# Substitutions in a nanobody against replication protein A

The target is replication protein A from Bacilli.

Target sequence: MNDIREANIEDTKPNQPNHTDHLQKQSDEEALKHLELQEMPEDTKRYMNNFSAKEIQIIKSVILKAKRSFNDLYGEVYMLEDMDDELFTVLKRFKGIMVKKQEKLENMQGYLMRSILSELEEMRSTNMRRKNFENSPLNVFKS

Starting nanobody, numbered sequentially rather than by an antibody scheme: QVQLVESGGGLVQPGRSLRLSCAASGYRVSDLFHAWYRQAPGKQRELVASISLRLNTNYADSVKGRFTISRDNGKNTVYLQMNSLKPEDTAVYYCNVAGTDYWGQGTQVTVSS

Co-folded model of the target and the binder:
Amino acid sequence: MNDIREANIEDTKPNQPNHTDHLQKQSDEEALKHLELQEMPEDTKRYMNNFSAKEIQIIKSVILKAKRSFNDLYGEVYMLEDMDDELFTVLKRFKGIMVKKQEKLENMQGYLMRSILSELEEMRSTNMRRKNFENSPLNVFKS
Amino acid sequence: QVQLVESGGGLVQPGRSLRLSCAASGYRVSDLFHAWYRQAPGKQRELVASISLRLNTNYADSVKGRFTISRDNGKNTVYLQMNSLKPEDTAVYYCNVAGTDYWGQGTQVTVSS
Repeated sequence: MNDIREANIEDTKPNQPNHTDHLQKQSDEEALKHLELQEMPEDTKRYMNNFSAKEIQIIKSVILKAKRSFNDLYGEVYMLEDMDDELFTVLKRFKGIMVKKQEKLENMQGYLMRSILSELEEMRSTNMRRKNFENSPLNVFKS
Repeated sequence: QVQLVESGGGLVQPGRSLRLSCAASGYRVSDLFHAWYRQAPGKQRELVASISLRLNTNYADSVKGRFTISRDNGKNTVYLQMNSLKPEDTAVYYCNVAGTDYWGQGTQVTVSS
């Protein structure tokens, strides 16, 4: 999946793959996408279907690295489901930027990683403020 | 191509200071989380310090108050300032992009009389 301009394939009838080969390749790609997306949270999974199977593999790798990086750094155990809104938001914006810049996903992995980590830090900051209130002397709902 | 190169290790007497450097290339240090780990002979590798995008830091209890992790975006380098060194700090120190397989080669720190 390098920097690809689609080759200008004018048509070579004697060597064209038959329609059964194309249908099998499409079916294989959809099966691969389904497998890769099984562990993704619902909104993120739904949005990731807008990418190719190869792109999904790359995005999943970056998401898992970012989650591990975040959890390891803060000593946290956030699950993918805990960050579904954040991941969805990042991916939607990321897709728009990738299209605008006409850049391949392979060349934007660092940008995606940074975007996810930044969003997760904001999520944590919000969660910490909520926890601090719940544990404060001002919280009359403690048992 | 992500590369991390540690430097600044050496042999020092107890109570002295060292500053380790982790020069990064292939990415900007301001874009990722970083950590310093160490591994002493016969022990497992352990987290020493970490730093987030927002410069939030965490430290192992054994080094709190003595070690400081920092980041210089202009030099694309992460540092570990180690003060009041003890023989127990003797180890190979590694720089890491946190949660990833990107590691430096390590730099030896030996604290001994």

Every structure and outcome here is a computed prediction, not an experimental measurement.

## 1. Positions 32 and 50

The first mutant has tyrosine in place of Leu32 in CDR1 and isoleucine in place of Ser50 in CDR2. The original residues rest against the target's Met113 and Leu73, respectively.

The pair is predicted to be beneficial, and this mutant becomes the current lead. Tyr32 lies against the target's Gly110 and Ile50 still meets Leu73, although the nanobody's Ser52 loses its hydrogen bond to the target's Tyr74. Glycine leaves exposed backbone that a flat ring could cover, but neither substitution can be credited alone.

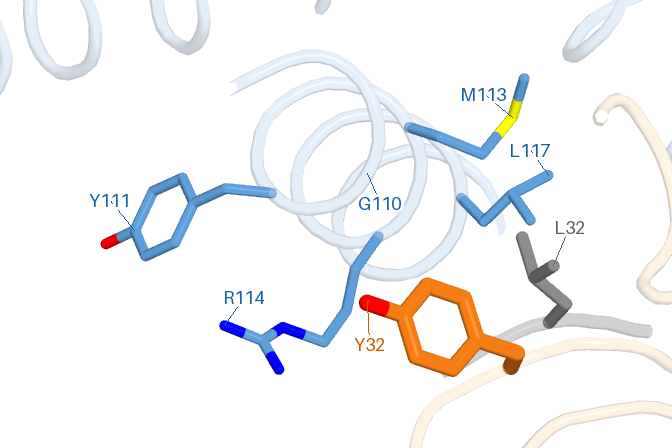
Tyrosine (orange) in place of Leu32 (gray), with target residues Gly110, Met113 and Arg114 in blue. These views use one predicted model apiece and draw its polar contacts as dashes; the text follows the consensus of the predictions, so the two can differ.

## 2. Position 33

Glutamine goes in place of Phe33, a CDR1 residue touching the target's Ser69, Leu73, Leu117 and Glu121.

The predicted effect is strongly negative, with no reliable binding arrangement. A polar amide is probably a poor partner for the two leucines.

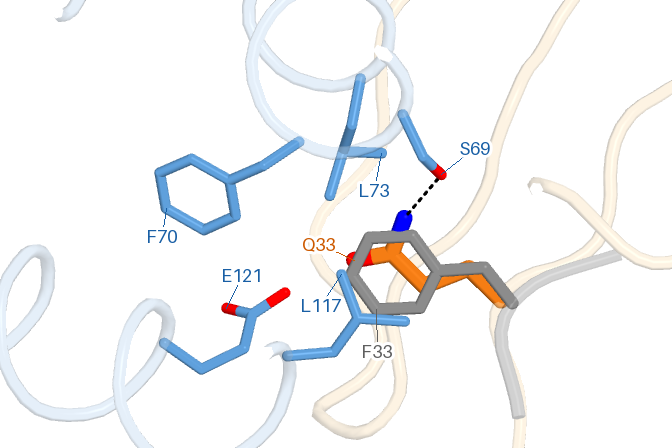
Glutamine in place of Phe33, with the target's Ser69, Leu73 and Leu117.

## 3. Position 32

This mutant has glutamine in place of Tyr32, which covers the target's Gly110.

The modelled interaction gets weaker. Gln32 only grazes Gly110 and Met113, and a new contact between the nanobody's Arg54 and the target's Glu122 does not compensate. The ring's broad face seems useful here.

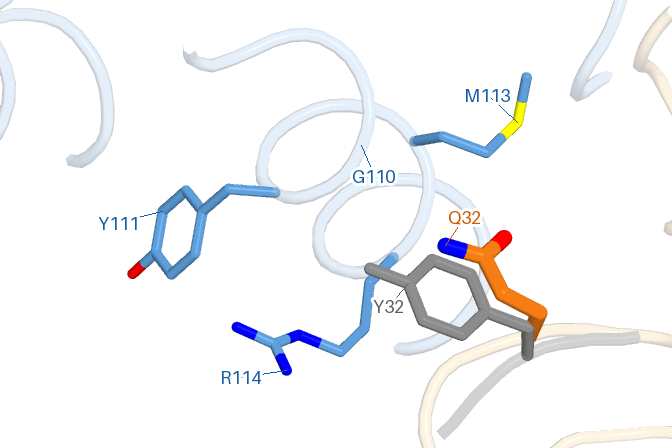
Glutamine in place of Tyr32, with the target's Gly110 and Met113.

## 4. Position 53

In CDR2, Leu53 sits against the target's Ser118. The mutant carries lysine in its place.

This is expected to reduce affinity sharply, and the complex cannot be modelled with confidence. Lysine may be too long and polar for a spot near the target's Leu117 and positively charged Arg114.

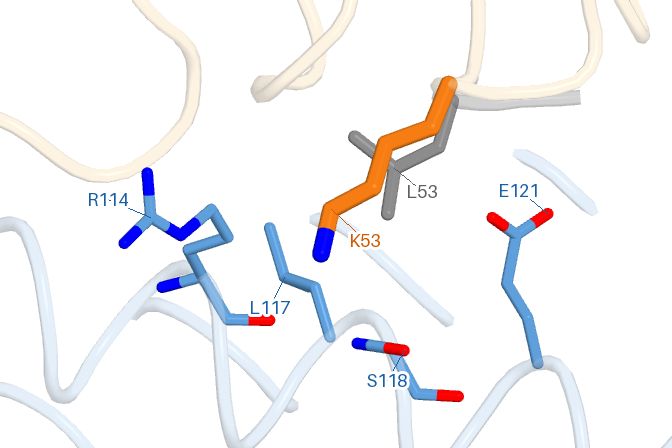
Lysine in place of Leu53, overlaid on the earlier pose beside the target's Arg114, Leu117 and Ser118.

## 5. Position 56

Aspartate goes in place of Asn56, a CDR2 residue that touches and hydrogen-bonds to the target's Tyr74.

The predicted effect is positive, so Asp56 joins the current lead. Both interactions persist, while the new negative charge sits close to the target's like-charged Glu121. A carboxylate may accept the tyrosine's hydrogen bond more strongly, but the contacts alone do not explain the gain.

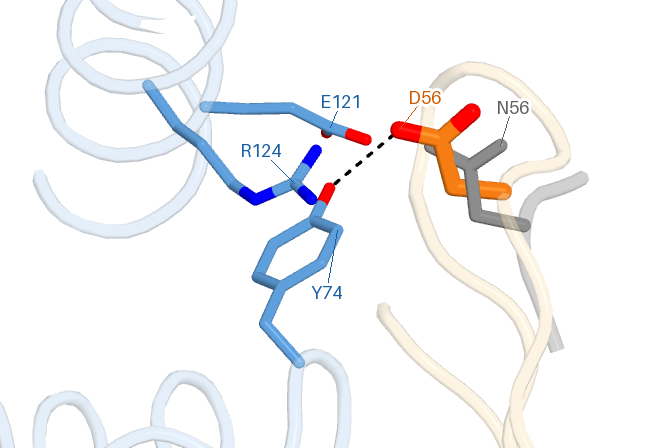
Aspartate in place of Asn56, with the target's Tyr74 and Glu121.

## 6. Position 55

Leu55 in CDR2 makes no lasting contact with the target. Here glycine takes its place.

The substitution is expected to enhance affinity and is carried forward. Gly55 makes no steady contact either, but the nanobody's Asp31 now reaches the target's Gly110, Leu53 meets Arg114, and Ala98 forms a backbone hydrogen bond to Ser69. Glycine's backbone freedom may let the loop turn more easily and the nanobody settle better.

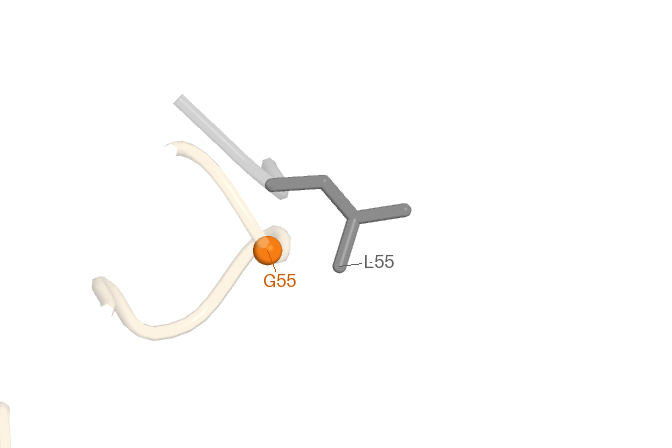
Glycine in place of Leu55, with no target residue near enough to draw.

## 7. Position 98

This mutant has proline in place of Ala98, the CDR3 residue that touches the target's Ser69 and bonds to it through the backbone.

It is predicted to be highly deleterious. Pro98 keeps the hydrogen bond, but neighbouring Gly99 loses its own to Ser69, and the nanobody's Asp31 leaves the target's Gly110. Proline's rigid ring probably distorts the loop.

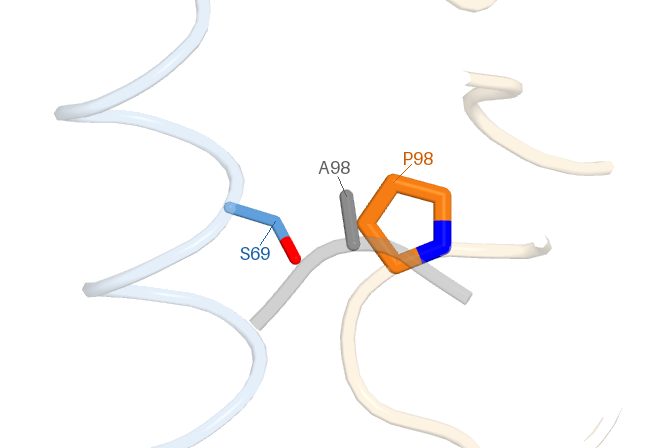
Proline in place of Ala98, with the target's Ser69.

## 8. Position 99

Histidine goes in place of Gly99, whose backbone hydrogen-bonds to the target's Ser69.

The modelled interaction gets much weaker. His99 touches the target's Arg68 and Ser69 and hydrogen-bonds to Asp72, which the nanobody's Leu47 and Asn58 also reach. However, Asp31 and Tyr32 lose the target's Gly110, and Leu53 loses Arg114. The added bulk seems to tip the nanobody toward one side of the site at the other's expense.

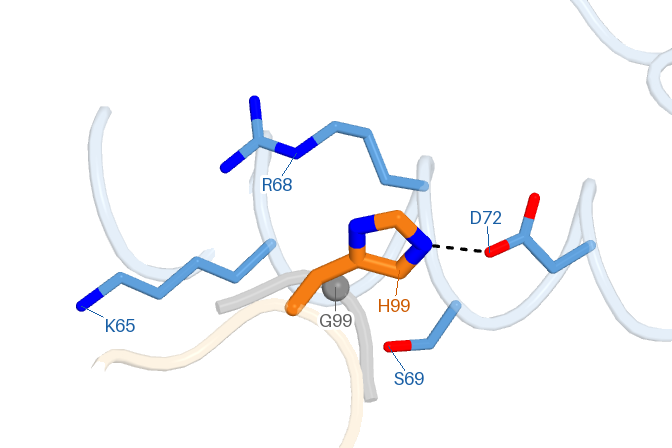
Histidine in place of Gly99, with the target's Arg68, Ser69 and Asp72.

## 9. Position 53

Leu53 now nestles against the target's Arg114, Leu117 and Ser118. This mutant puts tyrosine in its place.

The predicted effect is severely negative, and no dependable pose emerges. Taken with the lysine mutant, this suggests a space suited to a compact, nonpolar side chain.

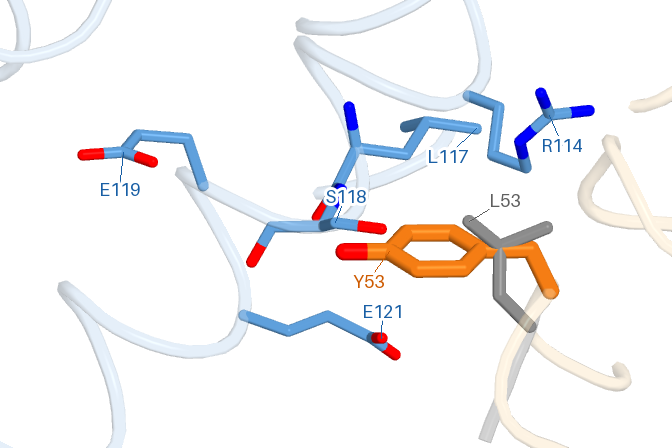
Tyrosine in place of Leu53, overlaid on the earlier pose beside the target's Arg114, Leu117 and Ser118.

## 10. Position 33

Alanine goes in place of Phe33, which contacts the target's Ser69, Phe70, Leu73, Leu117 and Glu121.

A large loss of affinity is expected, and the nanobody's placement becomes uncertain. A methyl group, though nonpolar, presumably leaves most of this hydrophobic patch uncovered.

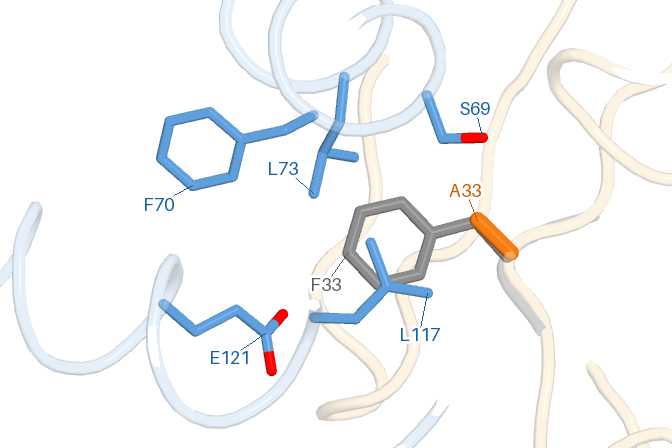
Alanine in place of Phe33, overlaid on the earlier pose beside the target's Phe70, Leu73 and Leu117.

## 11. Position 100

This mutant has tryptophan in place of Thr100, a CDR3 residue that only brushes the target's Lys65.

The substitution is predicted to be deleterious. Trp100 skims the target's Gly110 and Met113 instead, apparently adding bulk without finding a snug fit.

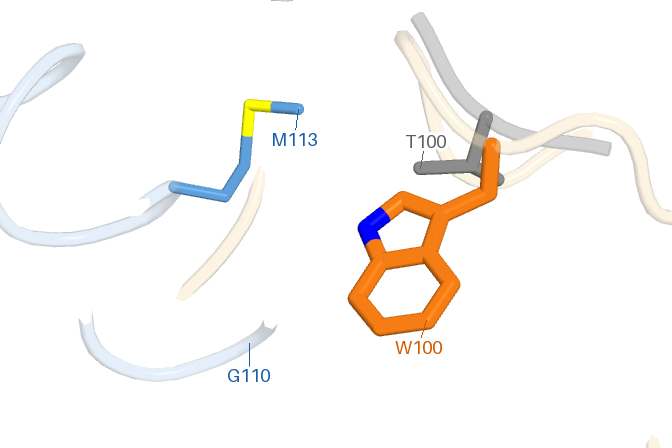
Tryptophan in place of Thr100, with the earlier nanobody overlaid on the new pose beside the target's Gly110 and Met113.

## 12. Position 33

Leucine goes in place of Phe33, whose ring meets the target's Ser69, Phe70, Leu73, Leu117 and Glu121.

The modelled interaction weakens greatly. Leu33 keeps Ser69 and both leucines but misses Phe70 and Glu121. Hydrophobicity alone seems insufficient without the ring's reach and shape.

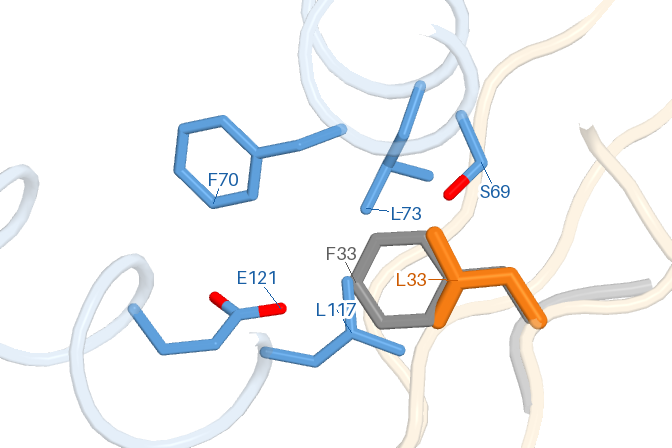
Leucine in place of Phe33, with the target's Phe70, Leu73 and Leu117.

## 13. Position 50

Serine, the starting residue, goes in place of Ile50, which touches the target's Asp72 and Leu73.

This is predicted to be beneficial, and Ser50 enters the current lead. It touches only Leu73, while the nanobody's Phe33 reaches the target's Tyr74, Ser52 regains its bond to Tyr74, and Asp56 no longer sits close to Glu121. Hydrogen bonds from Asn58 to the target's Leu73 and from Ala98 to Ser69 are lost. A small side chain probably lets CDR2 seat better, which hints that Tyr32 supplied the first mutant's gain.

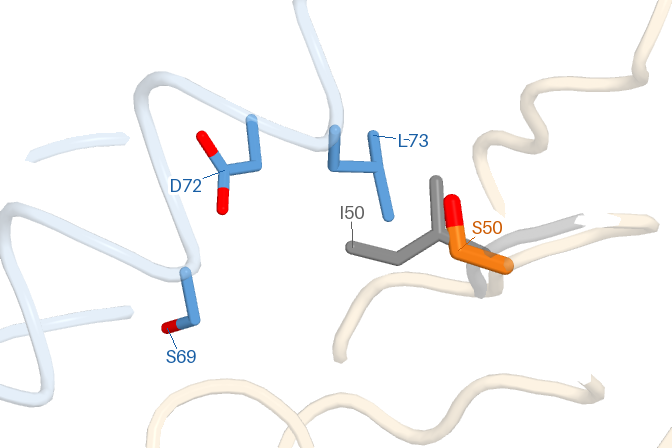
Serine in place of Ile50, with the target's Asp72 and Leu73.

## 14. Position 33

This mutant has tyrosine in place of Phe33, which touches the target's Ser69, Phe70, Leu73, Tyr74, Leu117 and Glu121.

The predicted effect is neutral, so the current lead keeps phenylalanine. Tyr33 preserves all these contacts and hydrogen-bonds to Glu121. The nanobody's Ser52 loses its own bond to Glu121 while gaining contact with Tyr74, so the exchange may be roughly even.

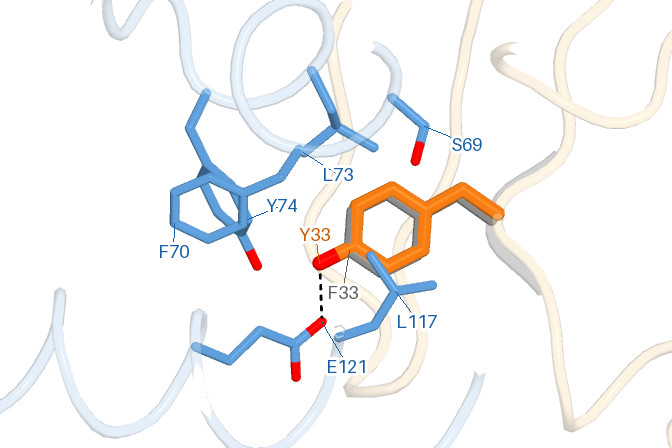
Tyrosine in place of Phe33, with the target's Phe70, Leu117 and Glu121.

## 15. Positions 50 and 51

Tyrosine goes in place of Ser50, which rests on the target's Leu73, and phenylalanine in place of Ile51, which only grazes it.

Together they are expected to reduce affinity. Tyr50 touches the target's Asp72 and Leu73 and hydrogen-bonds to Asp72, while Phe51 stays marginal. The nanobody's Asn58 trades packing against Leu73 for a hydrogen bond, Ser52 and Leu53 lose their bonds to the target's Tyr74 and Glu121, and Asp56 again nears Glu121. Bulk may displace CDR2, though either substitution could be responsible.

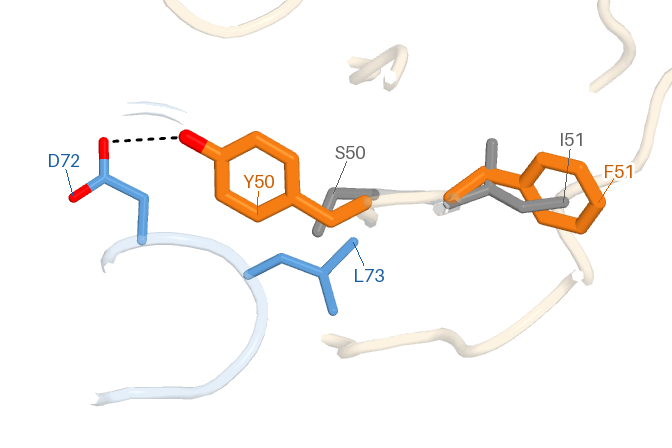
Tyrosine in place of Ser50 and phenylalanine in place of Ile51, with the target's Asp72 and Leu73.

## 16. Position 33

Tryptophan goes in place of Phe33, which spans the target's Ser69, Phe70, Leu73, Tyr74, Leu117 and Glu121.

The substitution is predicted to be strongly deleterious, leaving no trustworthy pose. Since tyrosine is tolerated, the fused rings are probably too wide.

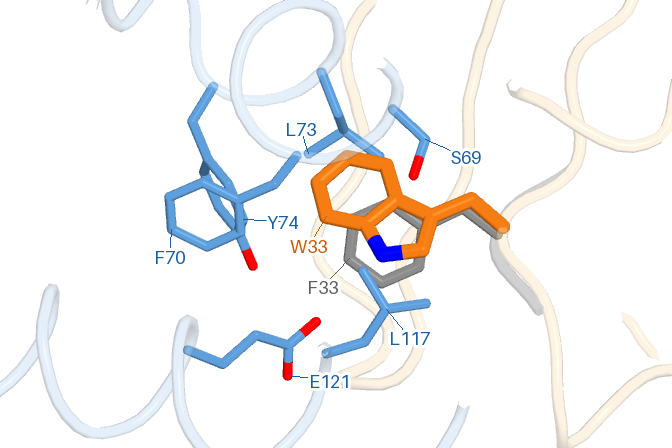
Tryptophan in place of Phe33, overlaid on the earlier pose beside the target's Phe70, Leu73 and Leu117.

## The resulting design and what the target asks of a binder

Mutant 13 is the best overall, carrying Tyr32, Gly55 and Asp56. Its interface is confidently modelled, and it is predicted to bind far better than the starting nanobody.

Final sequence: QVQLVESGGGLVQPGRSLRLSCAASGYRVSDYFHAWYRQAPGKQRELVASISLRGDTNYADSVKGRFTISRDNGKNTVYLQMNSLKPEDTAVYYCNVAGTDYWGQGTQVTVSS

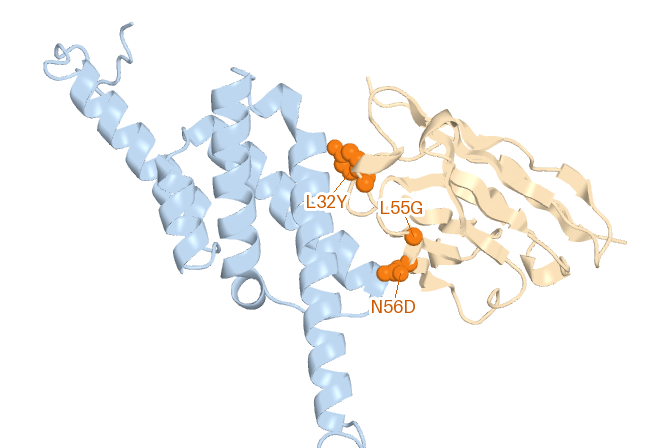
The final complex, with the target pale blue, the nanobody pale orange and side chains that differ from the start as orange spheres.

The predictions favor a single aromatic ring, phenylalanine or tyrosine, at nanobody position 33, against the target's helical patch of Phe70, Leu73 and Leu117. Flanking it, they favor Tyr32 over the target's Gly110 and Met113, and compact Leu53 against Arg114 and Leu117.

Polar contacts surround this core. The nanobody's Asp56 and Ser52 hydrogen-bond to the target's Tyr74, while Asp31 pairs with Arg114, and Arg54 with Glu121 and Glu122, although Ser52, Asp31 and Arg54 were never varied.

Elsewhere on the nanobody, the predictions favor small residues: serine at 50, glycine at 55 and 99, and alanine at 98. They argue against smaller, non-aromatic or wider replacements at 33, glutamine at 32, lysine or tyrosine at 53, proline at 98, and added bulk at 50, 99 or 100, even where it brings a new hydrogen bond.